# Side-chain replacements in a minibinder against a DUF4258 domain-containing protein

Target, a DUF4258 domain-containing protein from the Terrabacteria group (possibly one domain of it): MQFRYSRHSLERQVLRELPPGMAEVVFSQADNHYYDSLTRALVAVKRMLFQGVERDVALTYLWNVEQEIICITIHPLKDGQKERRVQNERWTPYESESAL

Starting design, a minibinder of 86 residues: NDPEIVKQAESILKDKFKERDQIVEKNPKSPKVKELGEKLAKFEPKFYEILEKAKKSISEELLIEFNLLKMDFFNLLEDMQLEASQ

Folding the sequences together gives this model.
Amino acid sequence: MQFRYSRHSLERQVLRELPPGMAEVVFSQADNHYYDSLTRALVAVKRMLFQGVERDVALTYLWNVEQEIICITIHPLKDGQKERRVQNERWTPYESESAL
Amino acid sequence: NDPEIVKQAESILKDKFKERDQIVEKNPKSPKVKELGEKLAKFEPKFYEILEKAKKSISEELLIEFNLLKMDFFNLLEDMQLEASQ
């Protein structure tokens, strides 16, 4: 499994001081994967310790035609954010068996 | 590449621009909602620039740029919705 980052997403990760390799951990150990109907991107979410606090951490990603994972953003979710997006159907379950 | 995909993306964005305006109109006494609405308005020219490029061709880099901009916009819109509900 290969992960790719855009220049812009790397700059934002540095500004947010994210640990290296966090995207791979969130993707491979995600509790759930979702489709985001507004961005038309995929989201992997994992409950994990982040800066000493247990949070839902979200990776926004896409598959390319070469089956690489393009990481768009990774960030902790605010309280209730996941539940609201699921309840209002912005985020719907994504079947990991779906290949691009 | 597909003008229908670009048209659908533009339609979704225009609906969300209306939602932004409606929240601002319903909360005229909230300086925070007003501030958030002004920040959200700054996204429009950036979105139209991306959509114009997409009419000619869609590259991987353009798709990533579009998704980054959408993420920033929709996160800020959620912040405004929460502020307005207080």
């Amino acid at each position: 499994m290969q992960f790719r980052y855009s220049r812009h997403s790397l700059e934002r990760q540095v500004l947010r001081e994210l640990p290296p390799g966090m995207a791979e951990v969130v993707f491979s150990q995600a509790d759930n994967h979702y489709y985001d109907s507004l961005t038309r991107a995929l989201v992997a979410v994992k409950r994990m310790l982040f800066q000493g606090v247990e949070r839902d951490v979200a990776l926004t990603y896409l598959w390319n035609v070469e089956q690489e994972i393009i990481c768009i953003t990774i960030h902790p979710l605010k309280d209730g954010q996941k539940e609201r997006r699921v309840q209002n159907e912005r985020w719907t379950p994504y079947e990991s068996e779906s290949a691009l | 590449n597909d003008p229908e995909i670009v048209k659908q993306a533009e339609s979704i964005l225009k609906d969300k621009f209306k939602e932004r305006d409606q929240i601002v109109e319903k909360n005229p006494k909230s300086p925070k909602v007003k501030e958030l609405g002004e920040k959200l308005a700054k996204f429009e020219p950036k979105f139209y620039e991306i959509l114009e490029k997409a009419k000619k061709s869609i590259s991987e880099e353009l798709l990533i740029e579009f998704n980054l901009l959408k993420m920033d916009f929709f996160n800020l819109l959620e912040d405004m919705q929460l502020e307005a509900s207080q």

The site combined a patch of β-strand residues, including target T60, I70 and I72, with a loop carrying target L38 and T39. Around these lay many basic target side chains, among them R4, R12, R40, K78, R84, R85 and R90. The starting binder met this surface with helix 3, using I64, L68, M71 and F74 for nonpolar contacts and E60, D72, E78 and D79 for salt bridges.

All structures and effects on binding described here were computed, and are plausible estimates rather than measurements. Each mutant was made from the best design at that point, called the template, and was compared with it.

## E78D

Shortening binder E78, in helix 3, to aspartate caused a large fall in predicted affinity. The glutamate had formed salt bridges with target R85 and R90 and a hydrogen bond to target Q81, whereas the mutant could not be placed on the target with confidence. Aspartate keeps the negative charge but is one methylene shorter, which suggests that the carboxylate needed the full reach of glutamate to engage these partners. The starting design remained the template.

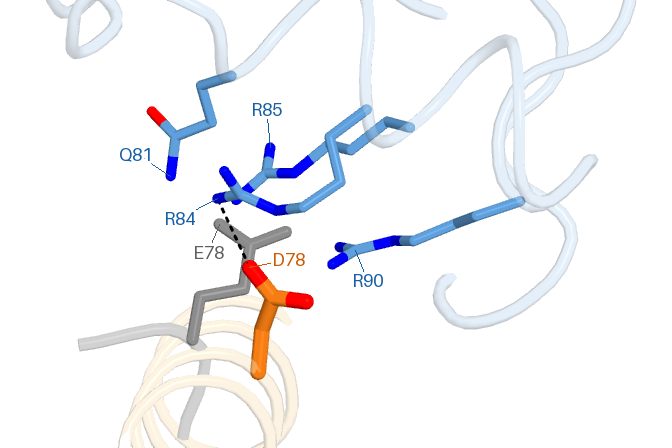
Binder E78D with target Q81, R84, R85 and R90, showing the old side chain in gray, the new one in orange and the target residues in blue. The close-ups each come from a single predicted structure, whose polar contacts are dashed; some don't hold up in repeat predictions, and the text doesn't count them.

## M71N

Predicted binding was essentially unchanged when binder M71, in helix 3, became asparagine. Methionine had rested against target T39 and T60, while the shorter, polar asparagine only grazed target T39, T60 and T73. Since this packing could be loosened at no evident cost, it probably contributed little. The replacement was not kept.

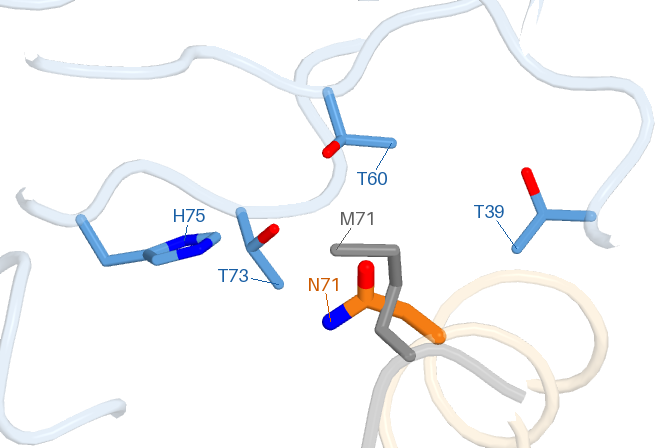
Binder M71N with target T39, T60, T73 and H75.

## I64L

The I64L replacement in binder helix 3 was expected to reduce affinity sharply. Isoleucine had been seated against target S6, I70 and I72, and no reliable binding arrangement emerged with leucine. The two residues are alike in size and hydrophobicity, but isoleucine branches at the β-carbon and leucine one carbon farther out. The likely inference is that this patch required a particular shape as well as a nonpolar surface. I64 was retained.

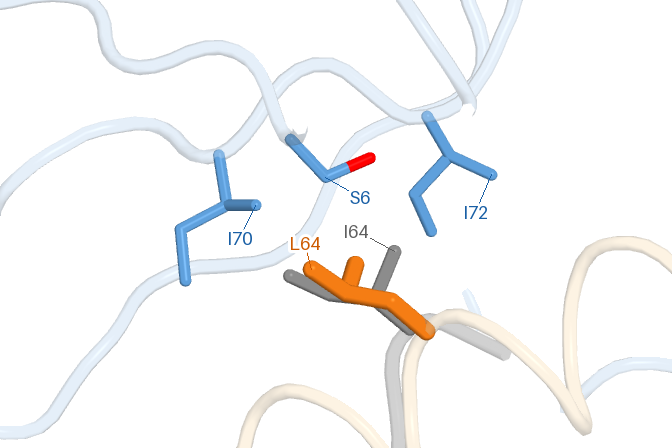
Binder I64L beside target S6, I70 and I72.

## I5R

Predicted affinity rose when binder I5, in helix 1, was replaced with arginine. The isoleucine had made no consistent contact with the target, and the new arginine lay near target R40. Two nearby positive charges would ordinarily repel, so this contact did not explain the gain. Arginine may have suited an exposed helical position better than isoleucine did, but that is conjecture. The I5R mutant became the template.

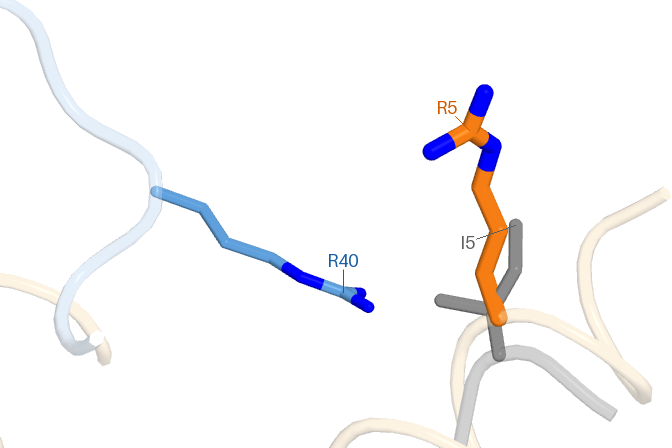
Binder I5R and target R40.

## M71N on the I5R template

In the presence of R5, the helix 3 replacement M71N again left predicted binding about the same. Here the binder methionine had leaned on target T60 and T73, and asparagine made only marginal contact with target T39, T60, T73 and H75. The same outcome on both backgrounds strengthened the view that close packing at this position was dispensable. The template kept M71.

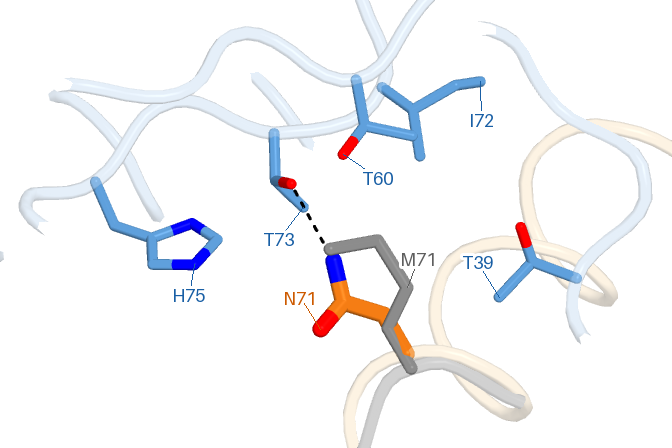
Binder M71N on the I5R template, with target T39, T60, I72, T73 and H75.

## L68A

Predicted binding was greatly reduced by L68A in binder helix 3. Leucine had fitted against target H8, R12 and I72, and the alanine mutant yielded no trustworthy model of the complex. A single methyl group cannot fill the space occupied by leucine, so the replacement probably left a gap next to target I72, which binder I64 also contacted. The mutant was discarded.

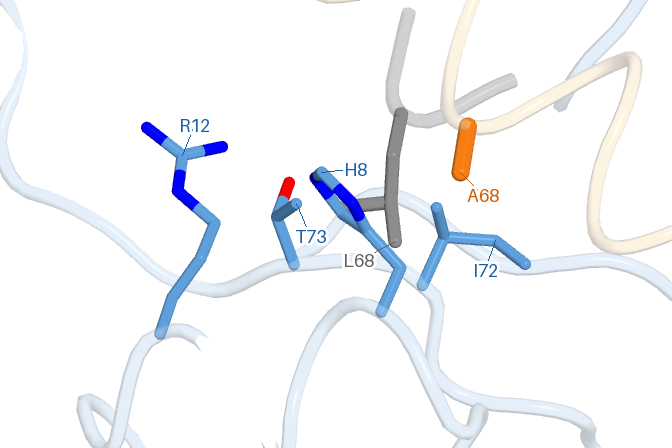
Binder L68A with target H8, R12, I72 and T73.

## N67Q

Lengthening binder N67, in helix 3, to glutamine was expected to enhance affinity. In the template, asparagine had only brushed target T39, A41, L62 and I72. Glutamine formed a hydrogen bond to the backbone of target T39. The extra methylene apparently brought the same amide group within reach of the loop, giving a loosely placed polar side chain a definite partner. N67Q was carried forward together with I5R.

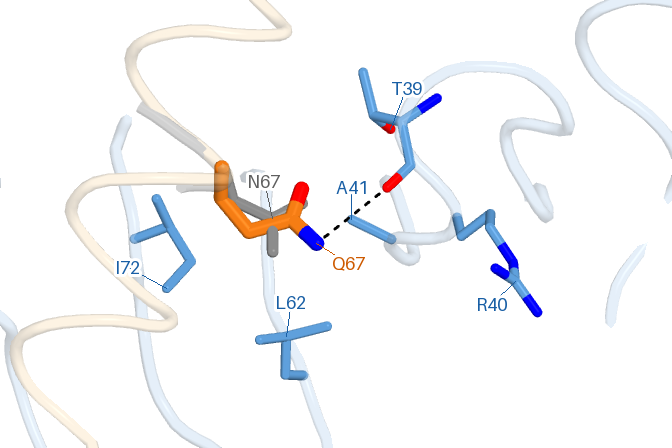
Binder N67Q among target T39, R40, A41, L62 and I72.

## F66Y

With tyrosine in place of binder F66, in helix 3, predicted affinity fell. Neither side chain made a persistent contact with the target. Elsewhere, binder F74 lost its packing against target T39, and binder R5 was no longer near target R40. The effect therefore seemed indirect: the added hydroxyl may have disturbed the binder's own packing and altered how it met the target. F66 stayed in the template.

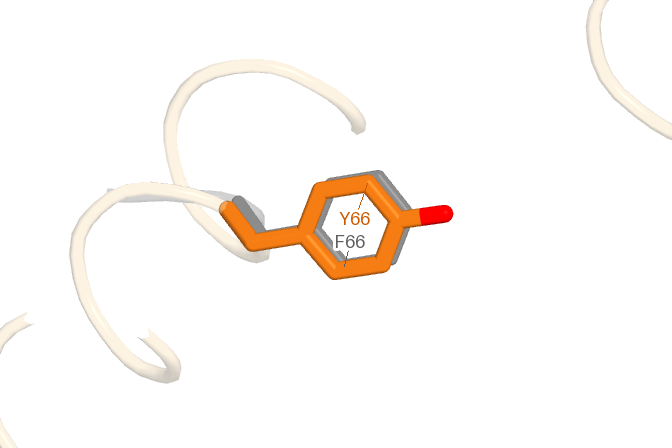
Binder F66Y, with no target residue near enough to be drawn.

## F74D

Replacing binder F74, in helix 3, with aspartate reduced predicted binding severely. The phenyl ring had covered target L38 and T39, and the position of the mutant on the target was uncertain. Although the site as a whole was rich in positive charge, these immediate neighbours offered a carboxylate no countercharge. Aspartate probably both removed nonpolar packing and introduced a group that is costly to shield from water. It was not adopted.

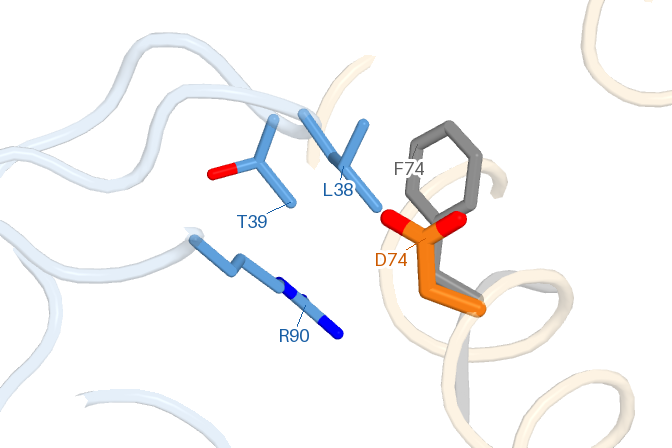
Binder F74D overlaid on the template's pose, with target L38, T39 and R90.

## L68F

The L68F replacement in binder helix 3 lowered predicted affinity. Leucine had contacted target H8 and I72 in this template. Phenylalanine kept those partners and also reached target S9, R12 and T73, while binder D72 gained a salt bridge with target R12. These added contacts did not account for the decline. Taken with L68A, the result suggested a space matched to leucine, which alanine underfilled and a rigid aromatic ring fitted awkwardly. L68 was kept.

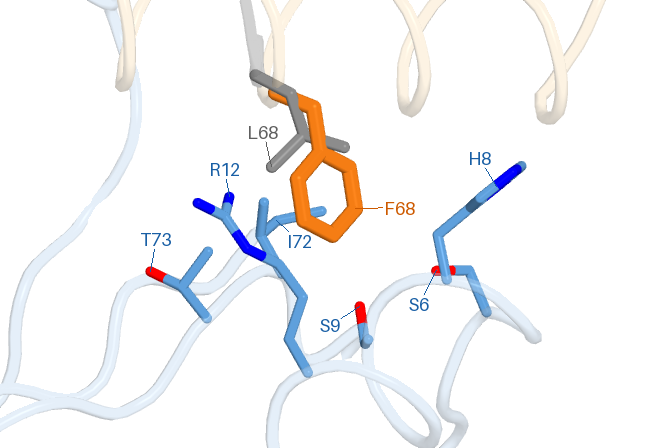
Binder L68F with target S6, H8, S9, R12, I72 and T73.

## E78H

Predicted affinity dropped steeply when binder E78, in helix 3, became histidine. Glutamate had paired with target R85 and R90, and no dependable bound arrangement was found for the mutant. Histidine is mostly uncharged at neutral pH and cannot stand in for a carboxylate between arginines. Because aspartate had also fared badly, the position appeared to need both the charge and the length of glutamate. The template was left as it was.

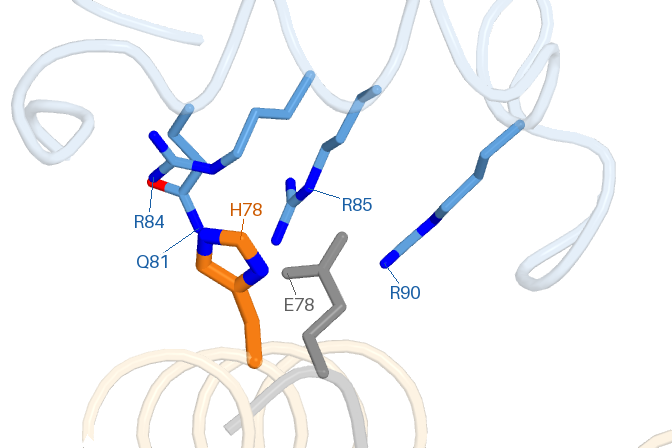
Binder E78H with target Q81, R84, R85 and R90.

## K70H

Histidine in place of binder K70, in helix 3, was expected to reduce affinity greatly. Lysine had lain against target T39 and donated a hydrogen bond to its backbone; histidine preserved the packing but not the bond. Elsewhere, binder Q8 came into contact with target R40, and binder L82 parted from target R84. Changes at such separate points suggested that accommodating the ring beside the loop shifted the binder as a whole. The replacement was rejected.

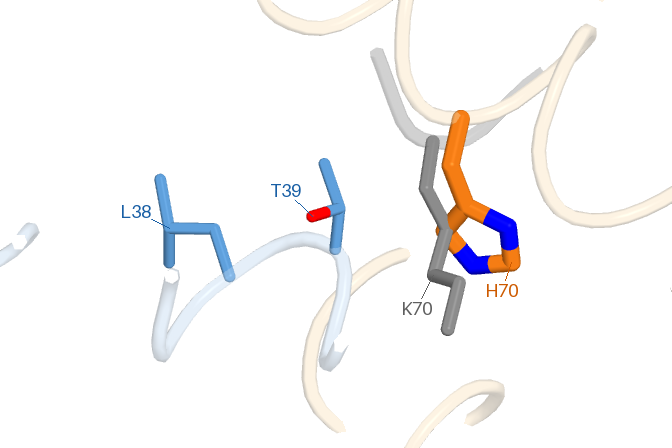
Binder K70H beside target L38 and T39.

## K16W

A large loss of predicted affinity followed the K16W replacement in binder helix 1. Lysine had packed against target L38, presumably through its flexible methylene chain. Tryptophan, despite its size, scarcely reached that residue, and binder R5 was no longer close to target R40. The rigid indole may have been unable to lie where lysine did, disturbing the approach of helix 1. K16 was retained.

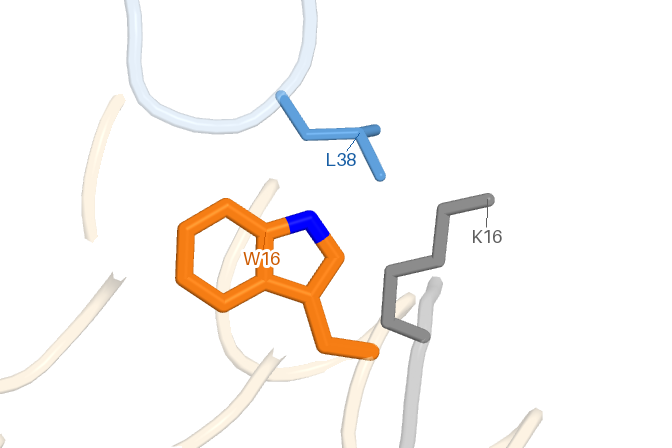
Binder K16W and target L38.

## K70A

Predicted binding improved when binder K70, in helix 3, was cut back to alanine. The hydrogen bond to the target T39 backbone disappeared, packing on that residue dwindled to a light touch, and binder M71 lost its contact with target T60. The contacts alone thus gave no reason for the gain. Alanine favors helix formation, and its small size may have let the target loop settle more comfortably against the binder. As alanine and histidine both lacked the hydrogen bond, the poor result with K70H more plausibly reflected the ring than the missing bond. K70A joined I5R and N67Q in the template.

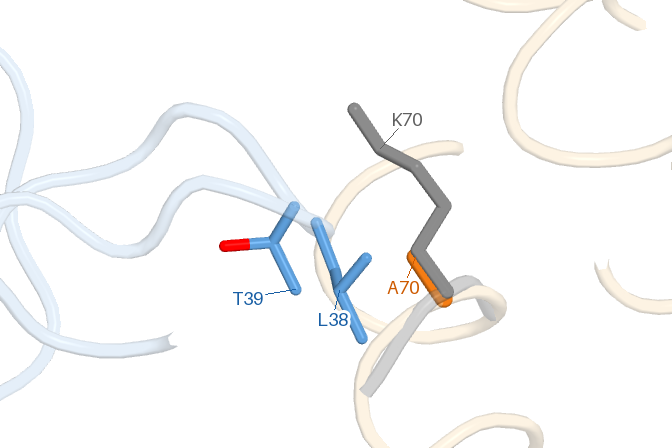
Binder K70A beside target L38 and T39.

## P31K

The P31K replacement in binder helix 2 had no appreciable effect on predicted affinity. Neither proline nor lysine was in sustained contact with the target. The change in backbone flexibility and charge was presumably too far from the interface to matter, and it was not carried forward.

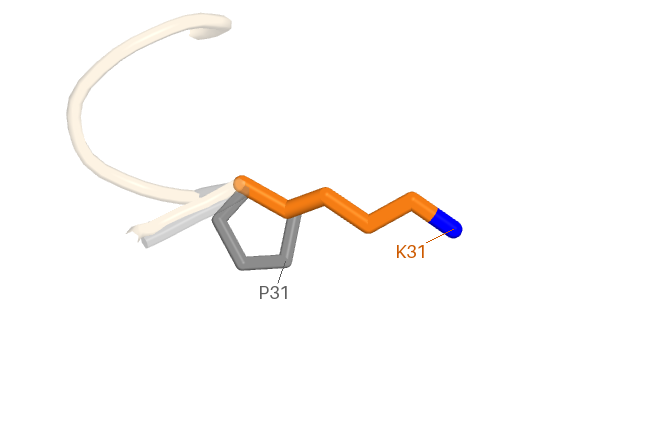
Binder P31K, with no target residue close enough to be shown.

## E60L

Predicted affinity held roughly steady when binder E60, in helix 3, was exchanged for leucine. Glutamate had formed a salt bridge with target R4 and packed against target I70, whereas leucine lay against both. Nonpolar contact with the arginine side chain may have compensated for the lost ion pair, or that pair may have contributed little to begin with. The template kept E60.

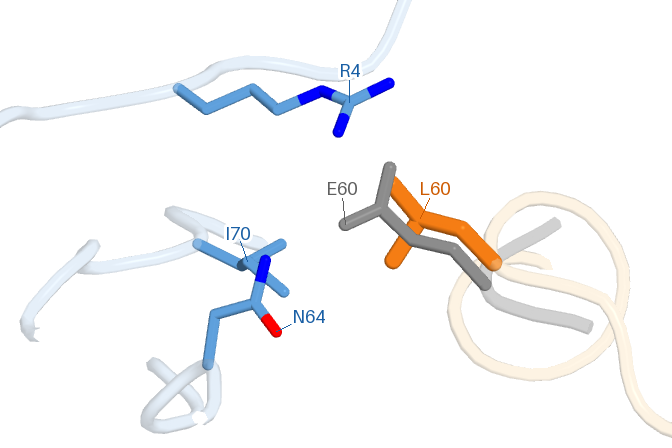
Binder E60L with target R4, N64 and I70.

## Q8M

Replacing binder Q8, in helix 1, with methionine left predicted binding much as it was. Glutamine had been hydrogen-bonded to target R40, and methionine packed against the same residue. Arginine offers both a polar tip and an aliphatic stem, which may be why either of these flexible side chains served about equally well. Q8 remained.

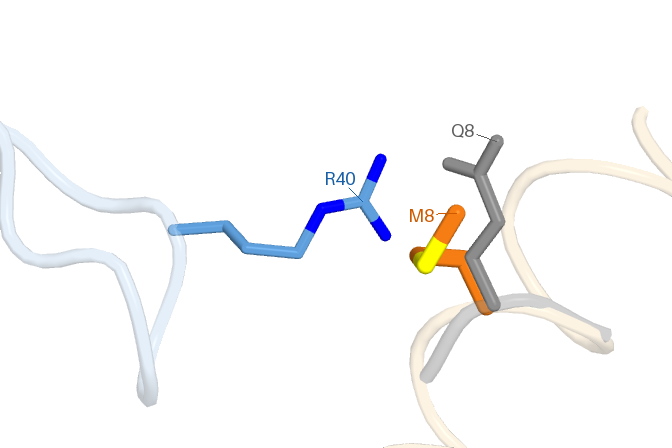
Binder Q8M and target R40.

## The design combining I5R, N67Q and K70A

The best design overall carried I5R, N67Q and K70A. Its predicted binding was greatly improved over that of the starting design, and its interface was modelled with confidence.

Final sequence: NDPERVKQAESILKDKFKERDQIVEKNPKSPKVKELGEKLAKFEPKFYEILEKAKKSISEELLIEFQLLAMDFFNLLEDMQLEASQ

Binder helix 3 supplied most of the interface, running from E60 against target R4 to L82 against target R84. Along the way, binder L63 packed against target L62, binder N75 hydrogen-bonded to target R85, and binder D79 paired with target K78. Helix 1 added a second line of contact, in which binder Q8 and the backbone of binder R5 hydrogen-bonded to target R40, binder I12 lay against target L38 and R40, and binder K16 rested on target L38.

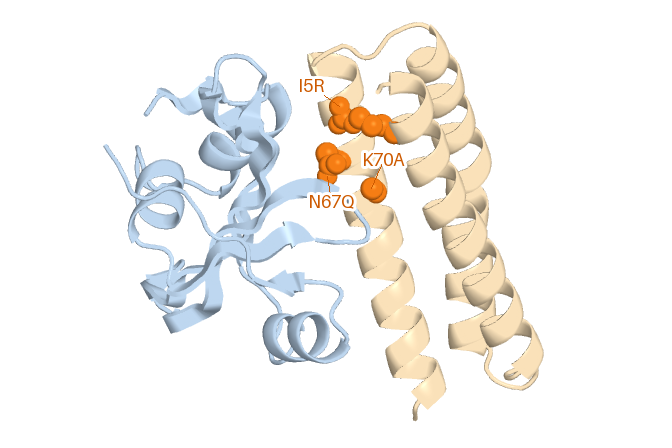
The whole final complex, with the target in pale blue, the binder in pale orange and the side chains introduced by I5R, N67Q and K70A as orange spheres.

## What the predictions favored against this target

The predictions favored a binder helix with closely fitted nonpolar side chains: isoleucine at 64 and leucine at 68 around target I72, and phenylalanine at 74 against target L38 and T39. They also favored glutamate at binder position 78, long enough to reach target Q81 and R85. Beside the target loop, the preferred binder residues were glutamine at 67, which reached the T39 backbone, and a small alanine at 70. In binder helix 1, lysine was preferred to tryptophan at 16, and arginine to isoleucine at 5, the latter for unclear reasons.

The models argued against altering the branching at binder position 64, shrinking or enlarging 68, putting an acid at 74, and shortening or neutralizing 78. They likewise disfavored histidine at 70 and tyrosine at 66, even though position 66 made no steady contact with the target. Binder positions 8, 31, 60 and 71 tolerated the replacements tried. Overall, predicted affinity appeared to depend more on the shape and reach of particular side chains than on the sheer number of contacts.